The target is a SWIM-type domain-containing protein.

Target sequence: MSTQPSAPDSLPKYLAEGVPKQDDPTLHELQAWIDDLLAYRQDVDADDIDVDEDESIEAVEDSSDGTVVIKKVSCGKDSCKCQSGELHGPYKYTVRRRGDSLEWEYHGPVSDG

Starting minibinder sequence: RMSRQSREMMRQMMVRPLRESDSELARRVREILAEGEALIARDPKAFADQLDDMARELEGSGEKRLHPLTPPLRRFAAAPPVEQVELIREVLAQ

This is the structural model for those sequences.
């Protein structure tokens, strides 16, 4: 059990080859920075989430898998007879930072709604 | 008017399920979008009704890979016709 561990298949070549060449202090710094980067990606500030006129953000909560966002969206009907300002949902998402944008994942309607 | 972030979120929810699924429901959504500009010009309320009906059907289906289509289709149905045309073009361009 004294062979170098294989890099994960998901790593591009430049990481799989470059990381093993670093000395131990650099590897420790890399590990700490990766942890910080993941924490940063998962901690989306509520102020960074746009709220359109036809939407409502019901909750923004931290979680281990990202920032949880509960949203409602406009009714699909535009009839005067049924228009009441009611919104569809609530719907559950997680959101994470990816570069300069946000990456969203849908988790379905909230069961109590 | 939808924000840039909201339009991006809608694209993220819609493009992959529509591209990757061969199911009957996904095919029907693609057809609604492909014919949507013509229907919007002729009868925008019918188009909005189609989207809302599709969203209800997707929400009730067992096809979990398509469930991310539900909220964007409802939001789509609620948008004014000008924005609907823009959204159709953005989704189909992907």
């Amino acid at each position: 059990m004294s062979t170098q561990p294989s890099a994960p298949d998901s790593l591009p070549k430049y990481l799989a080859e470059g990381v093993p060449k670093q000395d131990d202090p650099t590897l420790h710094e890399l590990q700490a920075w990766i942890d910080d980067l993941l924490a940063y990606r998962q901690d989306v500030d509520a102020d960074d989430i746009d709220v359109d006129e036809d939407e409502s953000i019901e909750a923004v909560e931290d979680s281990s898998d990202g920032t949880v966002v509960i949203k409602k969206v406009s009714c699909g009907k535009d009839s005067c007879k049924c228009q009441s300002g009611e919104l569809h949902g609530p719907y559950k998402y997680t959101v994470r930072r990816r570069g300069d944008s946000l990456e969203w994942e849908y988790h379905g309607p909230v069961s109590d709604g | 008017r939808m924000s840039r972030q909201s339009r991006e979120m809608m694209r993220q929810m819609m493009v992959r399920p529509l591209r990757e699924s061969d199911s009957e429901l996904a095919r029907r959504v693609r057809e609604i979008l492909a014919e949507g500009e013509a229907l919007i010009a002729r009868d925008p309320k019918a188009f909005a009704d189609q989207l809302d009906d599709m969203a209800r059907e997707l929400e009730g289906s067992g096809e979990k890979r398509l469930h991310p289509l539900t909220p964007p289709l409802r939001r789509f149905a609620a948008a004014p016709p000008v924005e609907q045309v823009e959204l159709i073009r953005e989704v189909l361009a992907q």

Every structure here is a computed model of binder and target together, and every outcome is a prediction drawn from those models rather than a measurement.

The first step applies R1S+R74Y to the starting binder. R1 has no steady partner, while R74, in helix 4, hydrogen-bonds to target H88 and Y91. The pair is predicted to stabilize the complex, and this variant becomes the incumbent, the design on which further mutations are made. Y74 rests against target C75 and H88, S1 only grazes the target, and binder E59 gains a hydrogen bond to target Y91. A ring may suit this patch better than a flexible, charged chain, though neither mutation is tested alone.

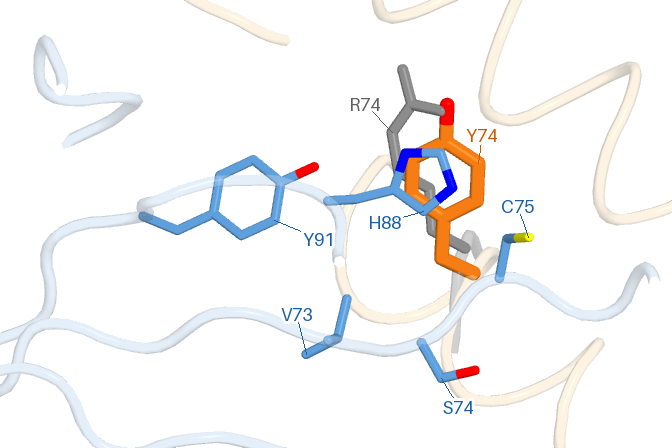
R74Y beside target C75, H88 and Y91, with the old side chain gray, the new one orange and target residues blue. In every panel, a dashed line is a polar contact in that particular model; the text follows the consensus of the predictions, so the two can differ.

In E8M+R56E, binder E8 of helix 1 starts out brushing target S101, and R56 of helix 3 lies near the like-charged target K77. Predicted stability is essentially unchanged, so the incumbent stays. M8 is as peripheral as E8 was, and E56 finds no steady partner. Any relief of charge repulsion seems small or offset elsewhere.

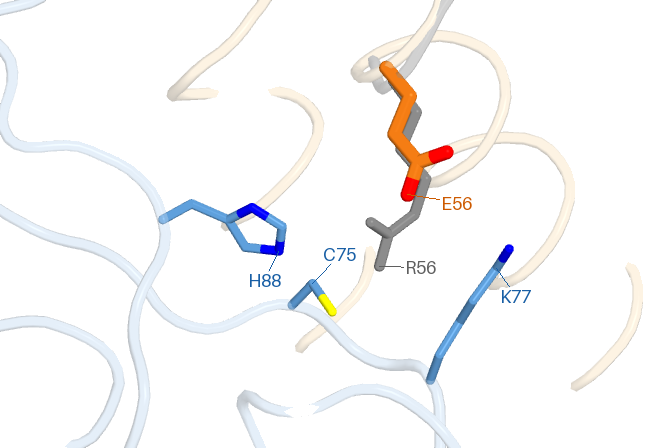
R56E near target C75, K77 and H88.

D52A+A77S replaces a helix 3 aspartate that forms a salt bridge with target K77 and a helix 4 alanine that scarcely reaches target G76. Together they are predicted to stabilize the complex, and both are carried forward. A52 fits against target C75 and K77, S77 hydrogen-bonds to the backbone of target G76, and binder A78 now meets target D54. Close packing and a backbone bond may be worth more along this loop than the lost salt bridge.

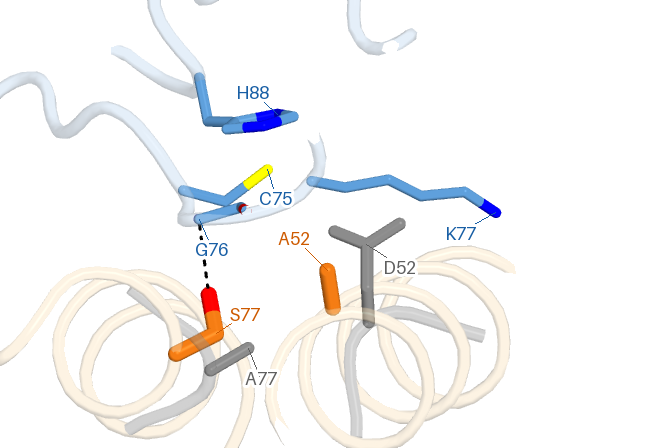
D52A+A77S alongside target C75, G76 and K77.

Next comes S1K+M13K. Binder S1 only grazes target D52, whereas M13, in helix 1, lies against target Y93, W104 and Y106. The step is predicted to destabilize the complex severely. The binder cannot be placed with confidence, so no new contacts can be read. A plausible cause is the cost of pulling a charged lysine out of water onto an aromatic surface.

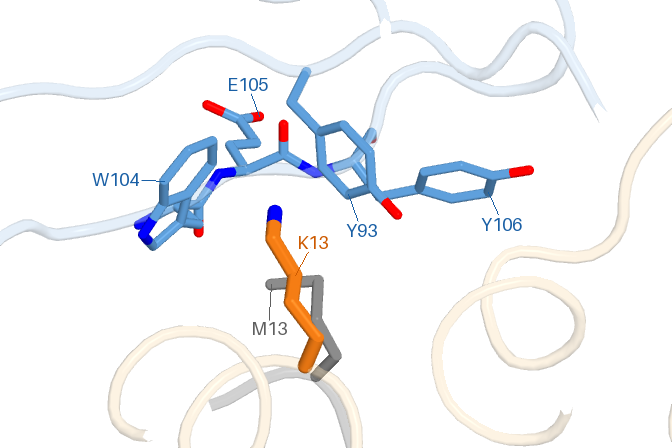
M13K overlaid on the incumbent's pose, with target Y93, W104 and Y106.

S3H+Y74V alters binder S3, a loop residue hydrogen-bonded to target D52, and Y74, which now covers target V73, C75 and H88. A large destabilization is predicted, and no reliable arrangement of the two chains emerges. Histidine may not reproduce serine's short-range bonding, and valine may be too short to span the tyrosine's patch. Either could account for the result.

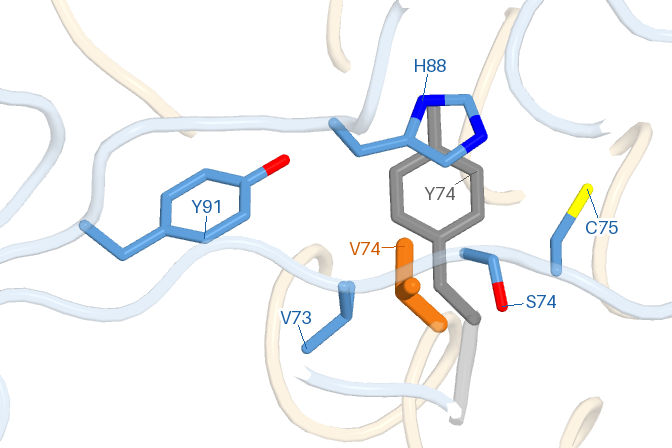
Y74V superimposed on the incumbent's pose, near target V73, C75 and H88.

E59V+R75F changes the binder's loop glutamate that bonds to target Y91 and the helix 4 arginine that forms salt bridges with target D52 and D54. This is predicted to destabilize the complex greatly, leaving the binder's position uncertain. Neither hydrophobic replacement can make the original polar interactions, and phenylalanine is probably a poor neighbor for an acidic loop.

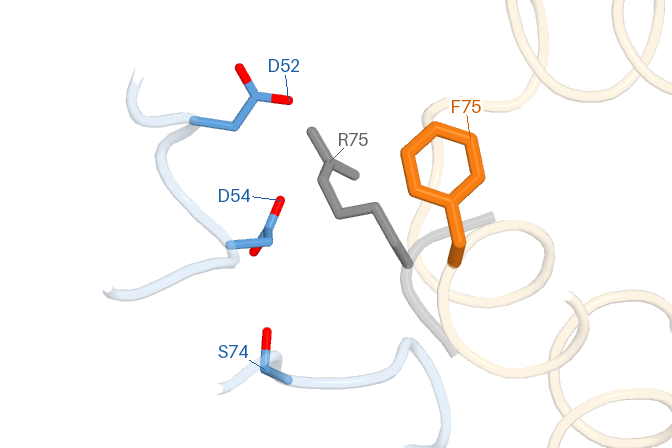
R75F placed on the incumbent's pose, beside target D52 and D54.

Y74F+R75E takes the hydroxyl off the ring lying on target V73, C75 and H88, and reverses the charge facing target D52 and D54. The combination is predicted to destabilize the complex sharply. F74 keeps target C75 and H88. E75 pairs with target K71 but sits near the like-charged target E55, and binder S3 and S6 lose their hydrogen bonds to target D52. The charge reversal is the likelier cause, since it adds an acid to an already acidic region.

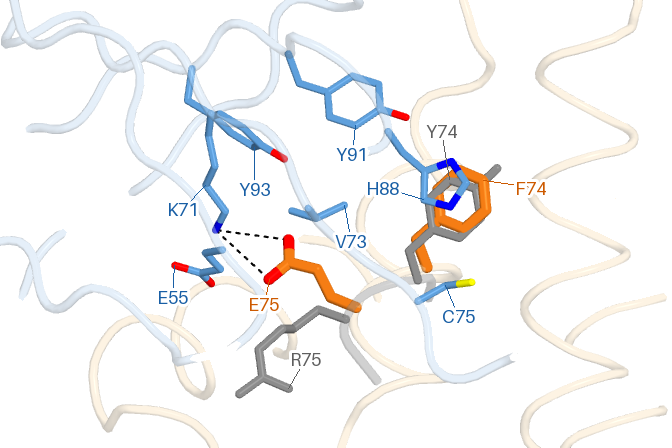
Y74F+R75E among target E55, K71, V73, C75 and H88.

H67Y+P68T falls in the binder loop before helix 4, where H67 skims target Y106 and P68 rests on it. The step is predicted to destabilize the complex. Y67 reaches target Y106, G108 and P109, but T68 hardly meets Y106, and binder R75 and A78 stop packing against target D54. Proline may supply both a contact and a loop shape that the added tyrosine cannot make up for.

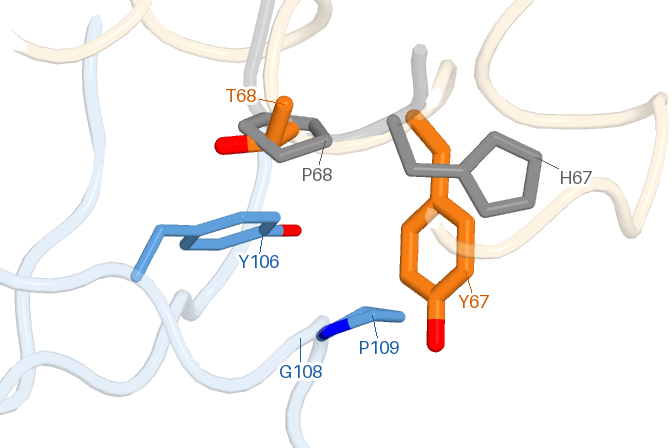
H67Y+P68T next to target Y106, G108 and P109.

With M9F+P68Y, rings replace binder M9, which contacts target K71, Y93 and W104 from helix 1, and P68, the partner of target Y106. The complex is predicted to be much less stable. F9 retains target Y93 and W104 but loses K71, and Y68 still meets Y106. These modest contact changes do not explain so large an effect, although losing methionine's flexibility or proline's rigidity could contribute.

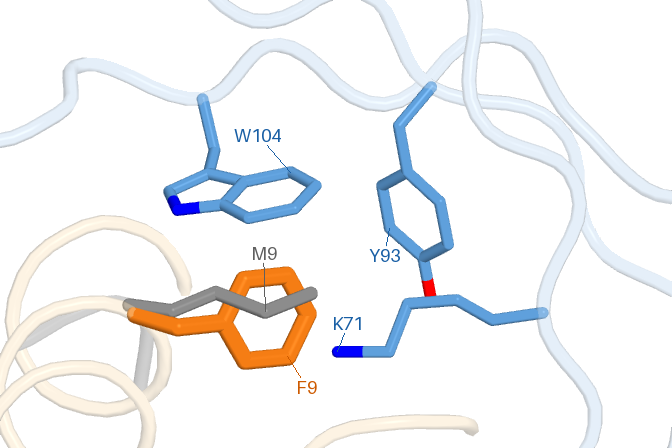
M9F with target K71, Y93 and W104.

Q12L+Y74W exchanges a helix 1 glutamine bonded to the backbone of target L102 and W104, and enlarges the ring over target V73, C75 and H88. The mutations are predicted to destabilize the complex. W74 keeps those partners and adds a hydrogen bond to target Y91, but L12 makes no lasting contact, and binder Q5 and M9 lose some packing. Leucine's side chain cannot bond to a backbone, so a looser helix 1 may outweigh whatever tryptophan adds.

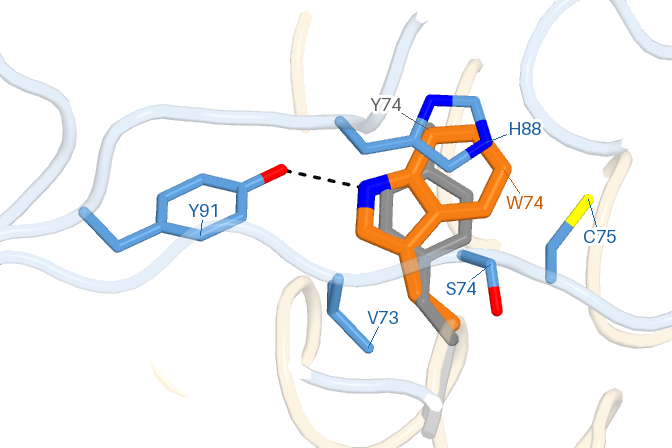
Y74W against target V73, C75, H88 and Y91.

D53Y+Y74L involves binder D53, salt-bridged from helix 3 to target K77, and again the tyrosine on target V73, C75 and H88. The prediction is a destabilized complex. L74 touches the same target residues as the tyrosine, while Y53 has no steady partner and binder D49 slips off target K77. A weaker hold on that lysine is a reasonable explanation, though leucine may also fill its site less well.

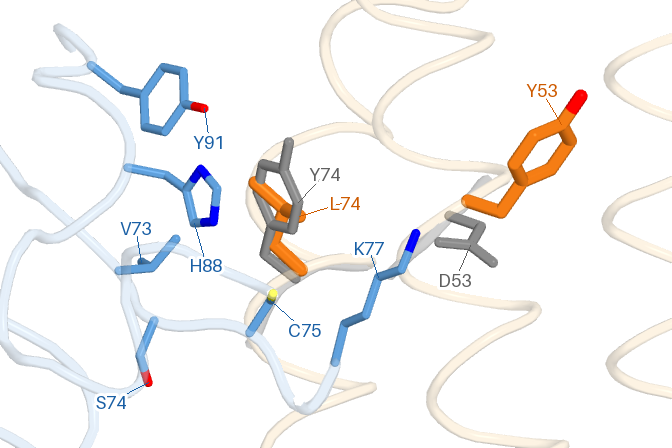
D53Y+Y74L with target V73, C75, K77 and H88.

M2Y+D49Y puts tyrosines at binder M2, a loop residue just within reach of target D52, and D49, which leans on target K77 from helix 3. The step is predicted to leave stability about where it was, and is not kept. Y2 stays marginal, while Y49 contacts target K77 and hydrogen-bonds to target D78. Binder S3 loses a bond to target D52 and A78 leaves target D54, so gains and losses may cancel.

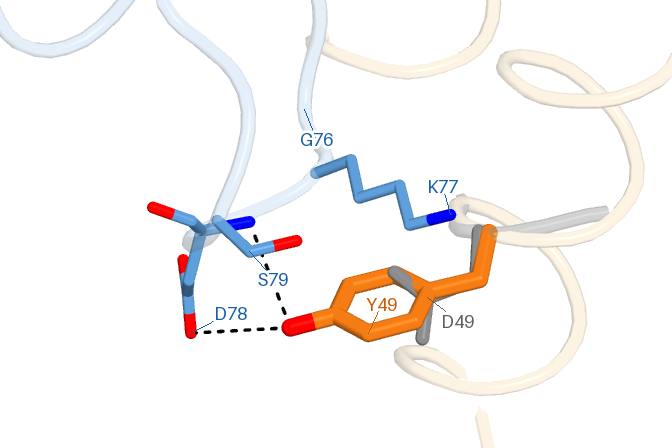
D49Y beside target K77 and D78.

In M2R+A78T, the same lightly engaged M2 changes along with binder A78, which sits in helix 4 against target D54 and C75. This pair is predicted to destabilize the complex strongly, and yields no trustworthy pose. Threonine's branched side chain may crowd a space sized for alanine, but an effect of the arginine cannot be excluded.

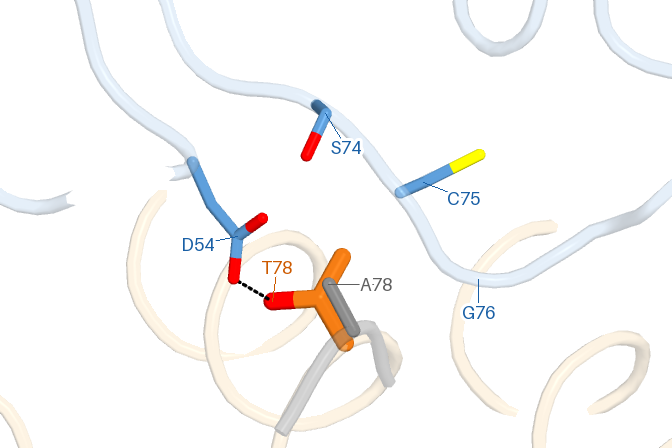
A78T near target D54, S74, C75 and G76.

Q5I+Q12T substitutes two helix 1 glutamines. Q5 bonds to the backbone of target D48 and D50 and lies against I49 and L102, while Q12 bonds to the backbone of target L102 and W104. The predicted destabilization is large. I5 keeps some packing, T12 only brushes target W104, and the backbone bonds of both glutamines vanish. Binder E8 picks up a bond to target L102, apparently too little to replace the two long amides.

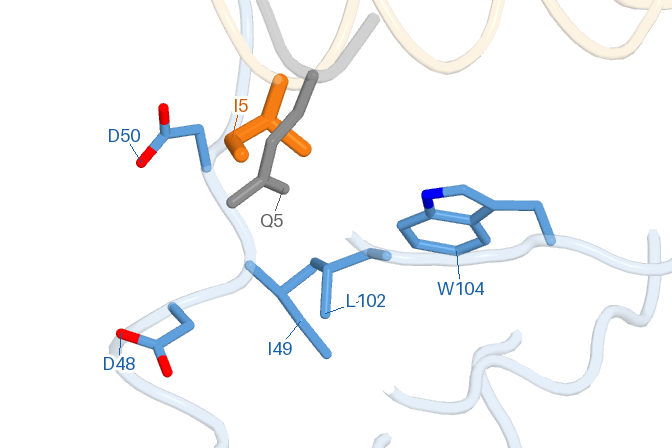
Q5I among target D48, I49, D50 and L102.

P71F+Y74I lies within helix 4, where P71 contacts target Y91 and Y106, and Y74 contacts target V73, C75 and H88. It is predicted to destabilize the complex substantially. F71 keeps target Y91 and trades Y106 for V73 and Y93, while I74 loses V73. The bulky ring may sit poorly where a compact proline fits, and isoleucine may cover less of the neighboring patch.

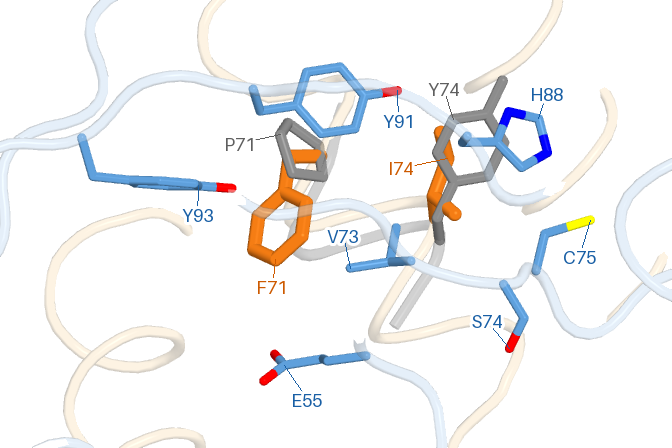
P71F+Y74I with target V73, C75, H88, Y91 and Y93.

P17A+K45E pairs a helix 1 proline that has no steady target contact with a helix 3 lysine salt-bridged to target D78. The step is predicted to destabilize the complex heavily. Neither new residue engages the target, and binder E59 loses its bond to target Y91 while Y74 loses target V73. The broken salt bridge is an obvious suspect, but replacing a proline could also reshape helix 1.

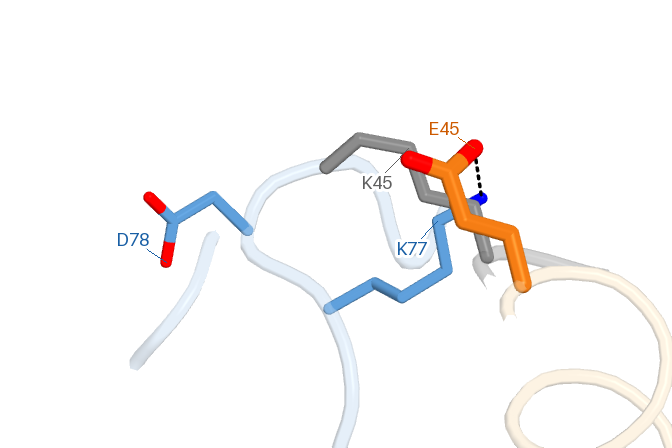
K45E near target K77 and D78.

R56E+L66A revisits the binder arginine near target K77 and shortens a loop leucine that has no steady partner. These mutations are predicted to stabilize the complex, and the variant becomes the incumbent. A66 now settles against target P109, E56 makes no lasting contact, and binder S3 regains a hydrogen bond to target D50. The smaller side chain may let the loop approach more closely. R56E made little difference alongside E8M, which points toward L66A, but the backgrounds differ and the credit remains uncertain.

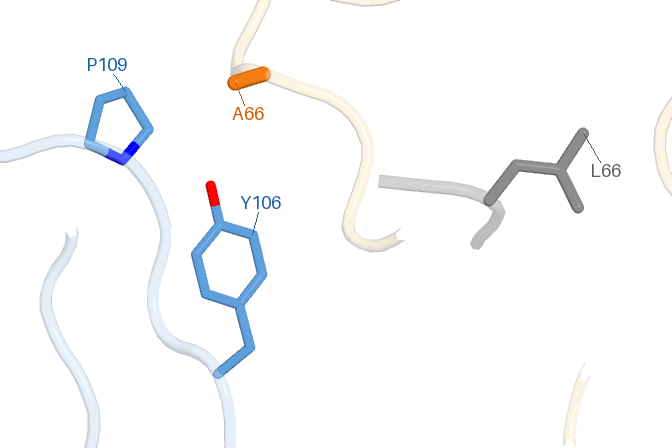
L66A by target Y106 and P109, with the previous binder laid onto the new pose.

Q5I+A66V changes the binder glutamine bonded to the backbone of target D48 and D50, and the new alanine on target P109. A severe destabilization is predicted, with no dependable placement of the binder. Both variants containing Q5I fare badly, which fits a role for those backbone bonds, although valine might also be too bulky at position 66.

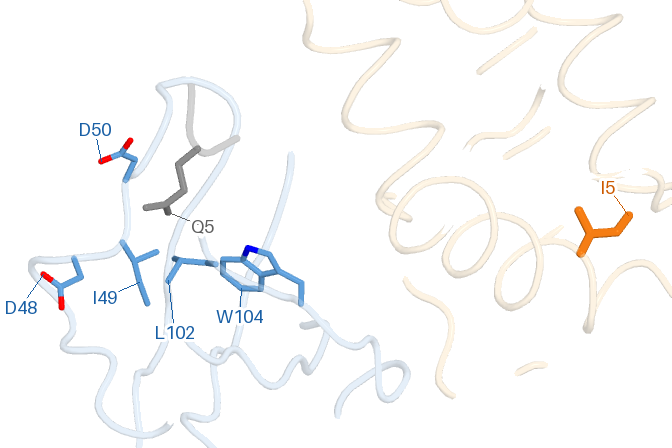
Q5I overlaid on the incumbent's pose, with target D48, I49, D50 and L102.

A52E+E59I replaces binder A52, tucked against target C75 and K77, and E59, hydrogen-bonded to target Y91. The pair is predicted to destabilize the complex greatly, and the pose is too uncertain to interpret. Glutamate may be too large for the alanine's site, and isoleucine's side chain cannot accept a hydrogen bond from tyrosine. The incumbent stands.

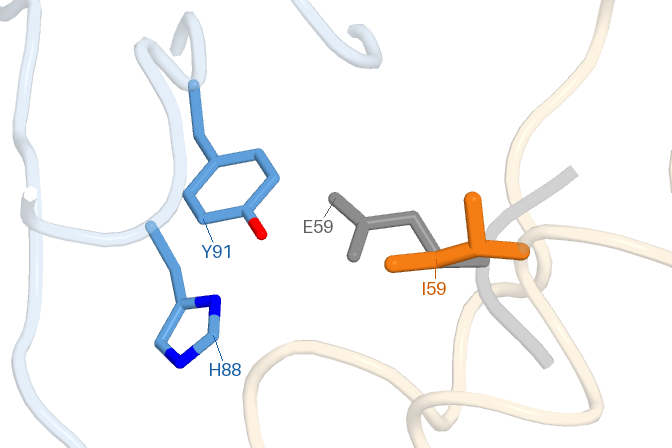
E59I superimposed on the incumbent's pose, beside target H88 and Y91.

The best design overall carries R1S+D52A+R56E+L66A+R74Y+A77S. Its interface is modeled with confidence, and its complex is predicted to be far more stable than that of the starting binder.

Final sequence: SMSRQSREMMRQMMVRPLRESDSELARRVREILAEGEALIARDPKAFADQLADMAEELEGSGEKRAHPLTPPLYRFSAAPPVEQVELIREVLAQ

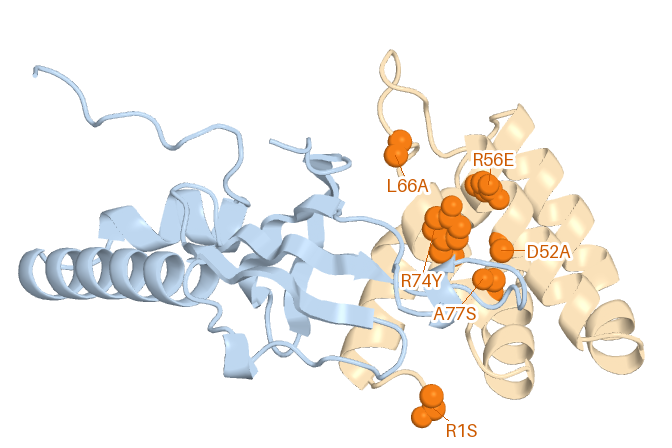
The whole final complex, with the target pale blue, the binder pale orange and side chains that differ from the start as orange spheres.

Because mutations came in pairs, the preferences of single positions are inferences. At the binder's N-terminal end, the predictions favor small hydrogen-bonding side chains at S3 and S6, facing the target's acidic stretch around D52, and glutamines at 5 and 12 that reach the target's backbone. Flexible, nonpolar M9 and M13 suit the aromatic surface of target Y93, W104 and Y106. Compact A66, P68 and P71 cover target P109, Y106 and Y91.

Around the target's loop from C75 to D78, the predictions favor small binder residues: alanine at 52 and 78, and a serine at 77 that bonds to the backbone. Tyrosine is the best-supported choice at binder position 74, over target V73, C75 and H88. Polar partners complete the interface, with binder K45 facing target D78, binder D53 facing target K77, binder E59 facing target Y91, and binder R75 facing target D52 and D54.

The predictions argue against putting charge on the aromatic surface, reversing the binder's charges at 45 or 75, trading its hydrogen-bonding side chains for hydrophobic ones, and replacing its interface prolines or snug alanines with bulkier residues. They favor keeping these close, chemically matched interactions over simply adding contacts with a larger side chain.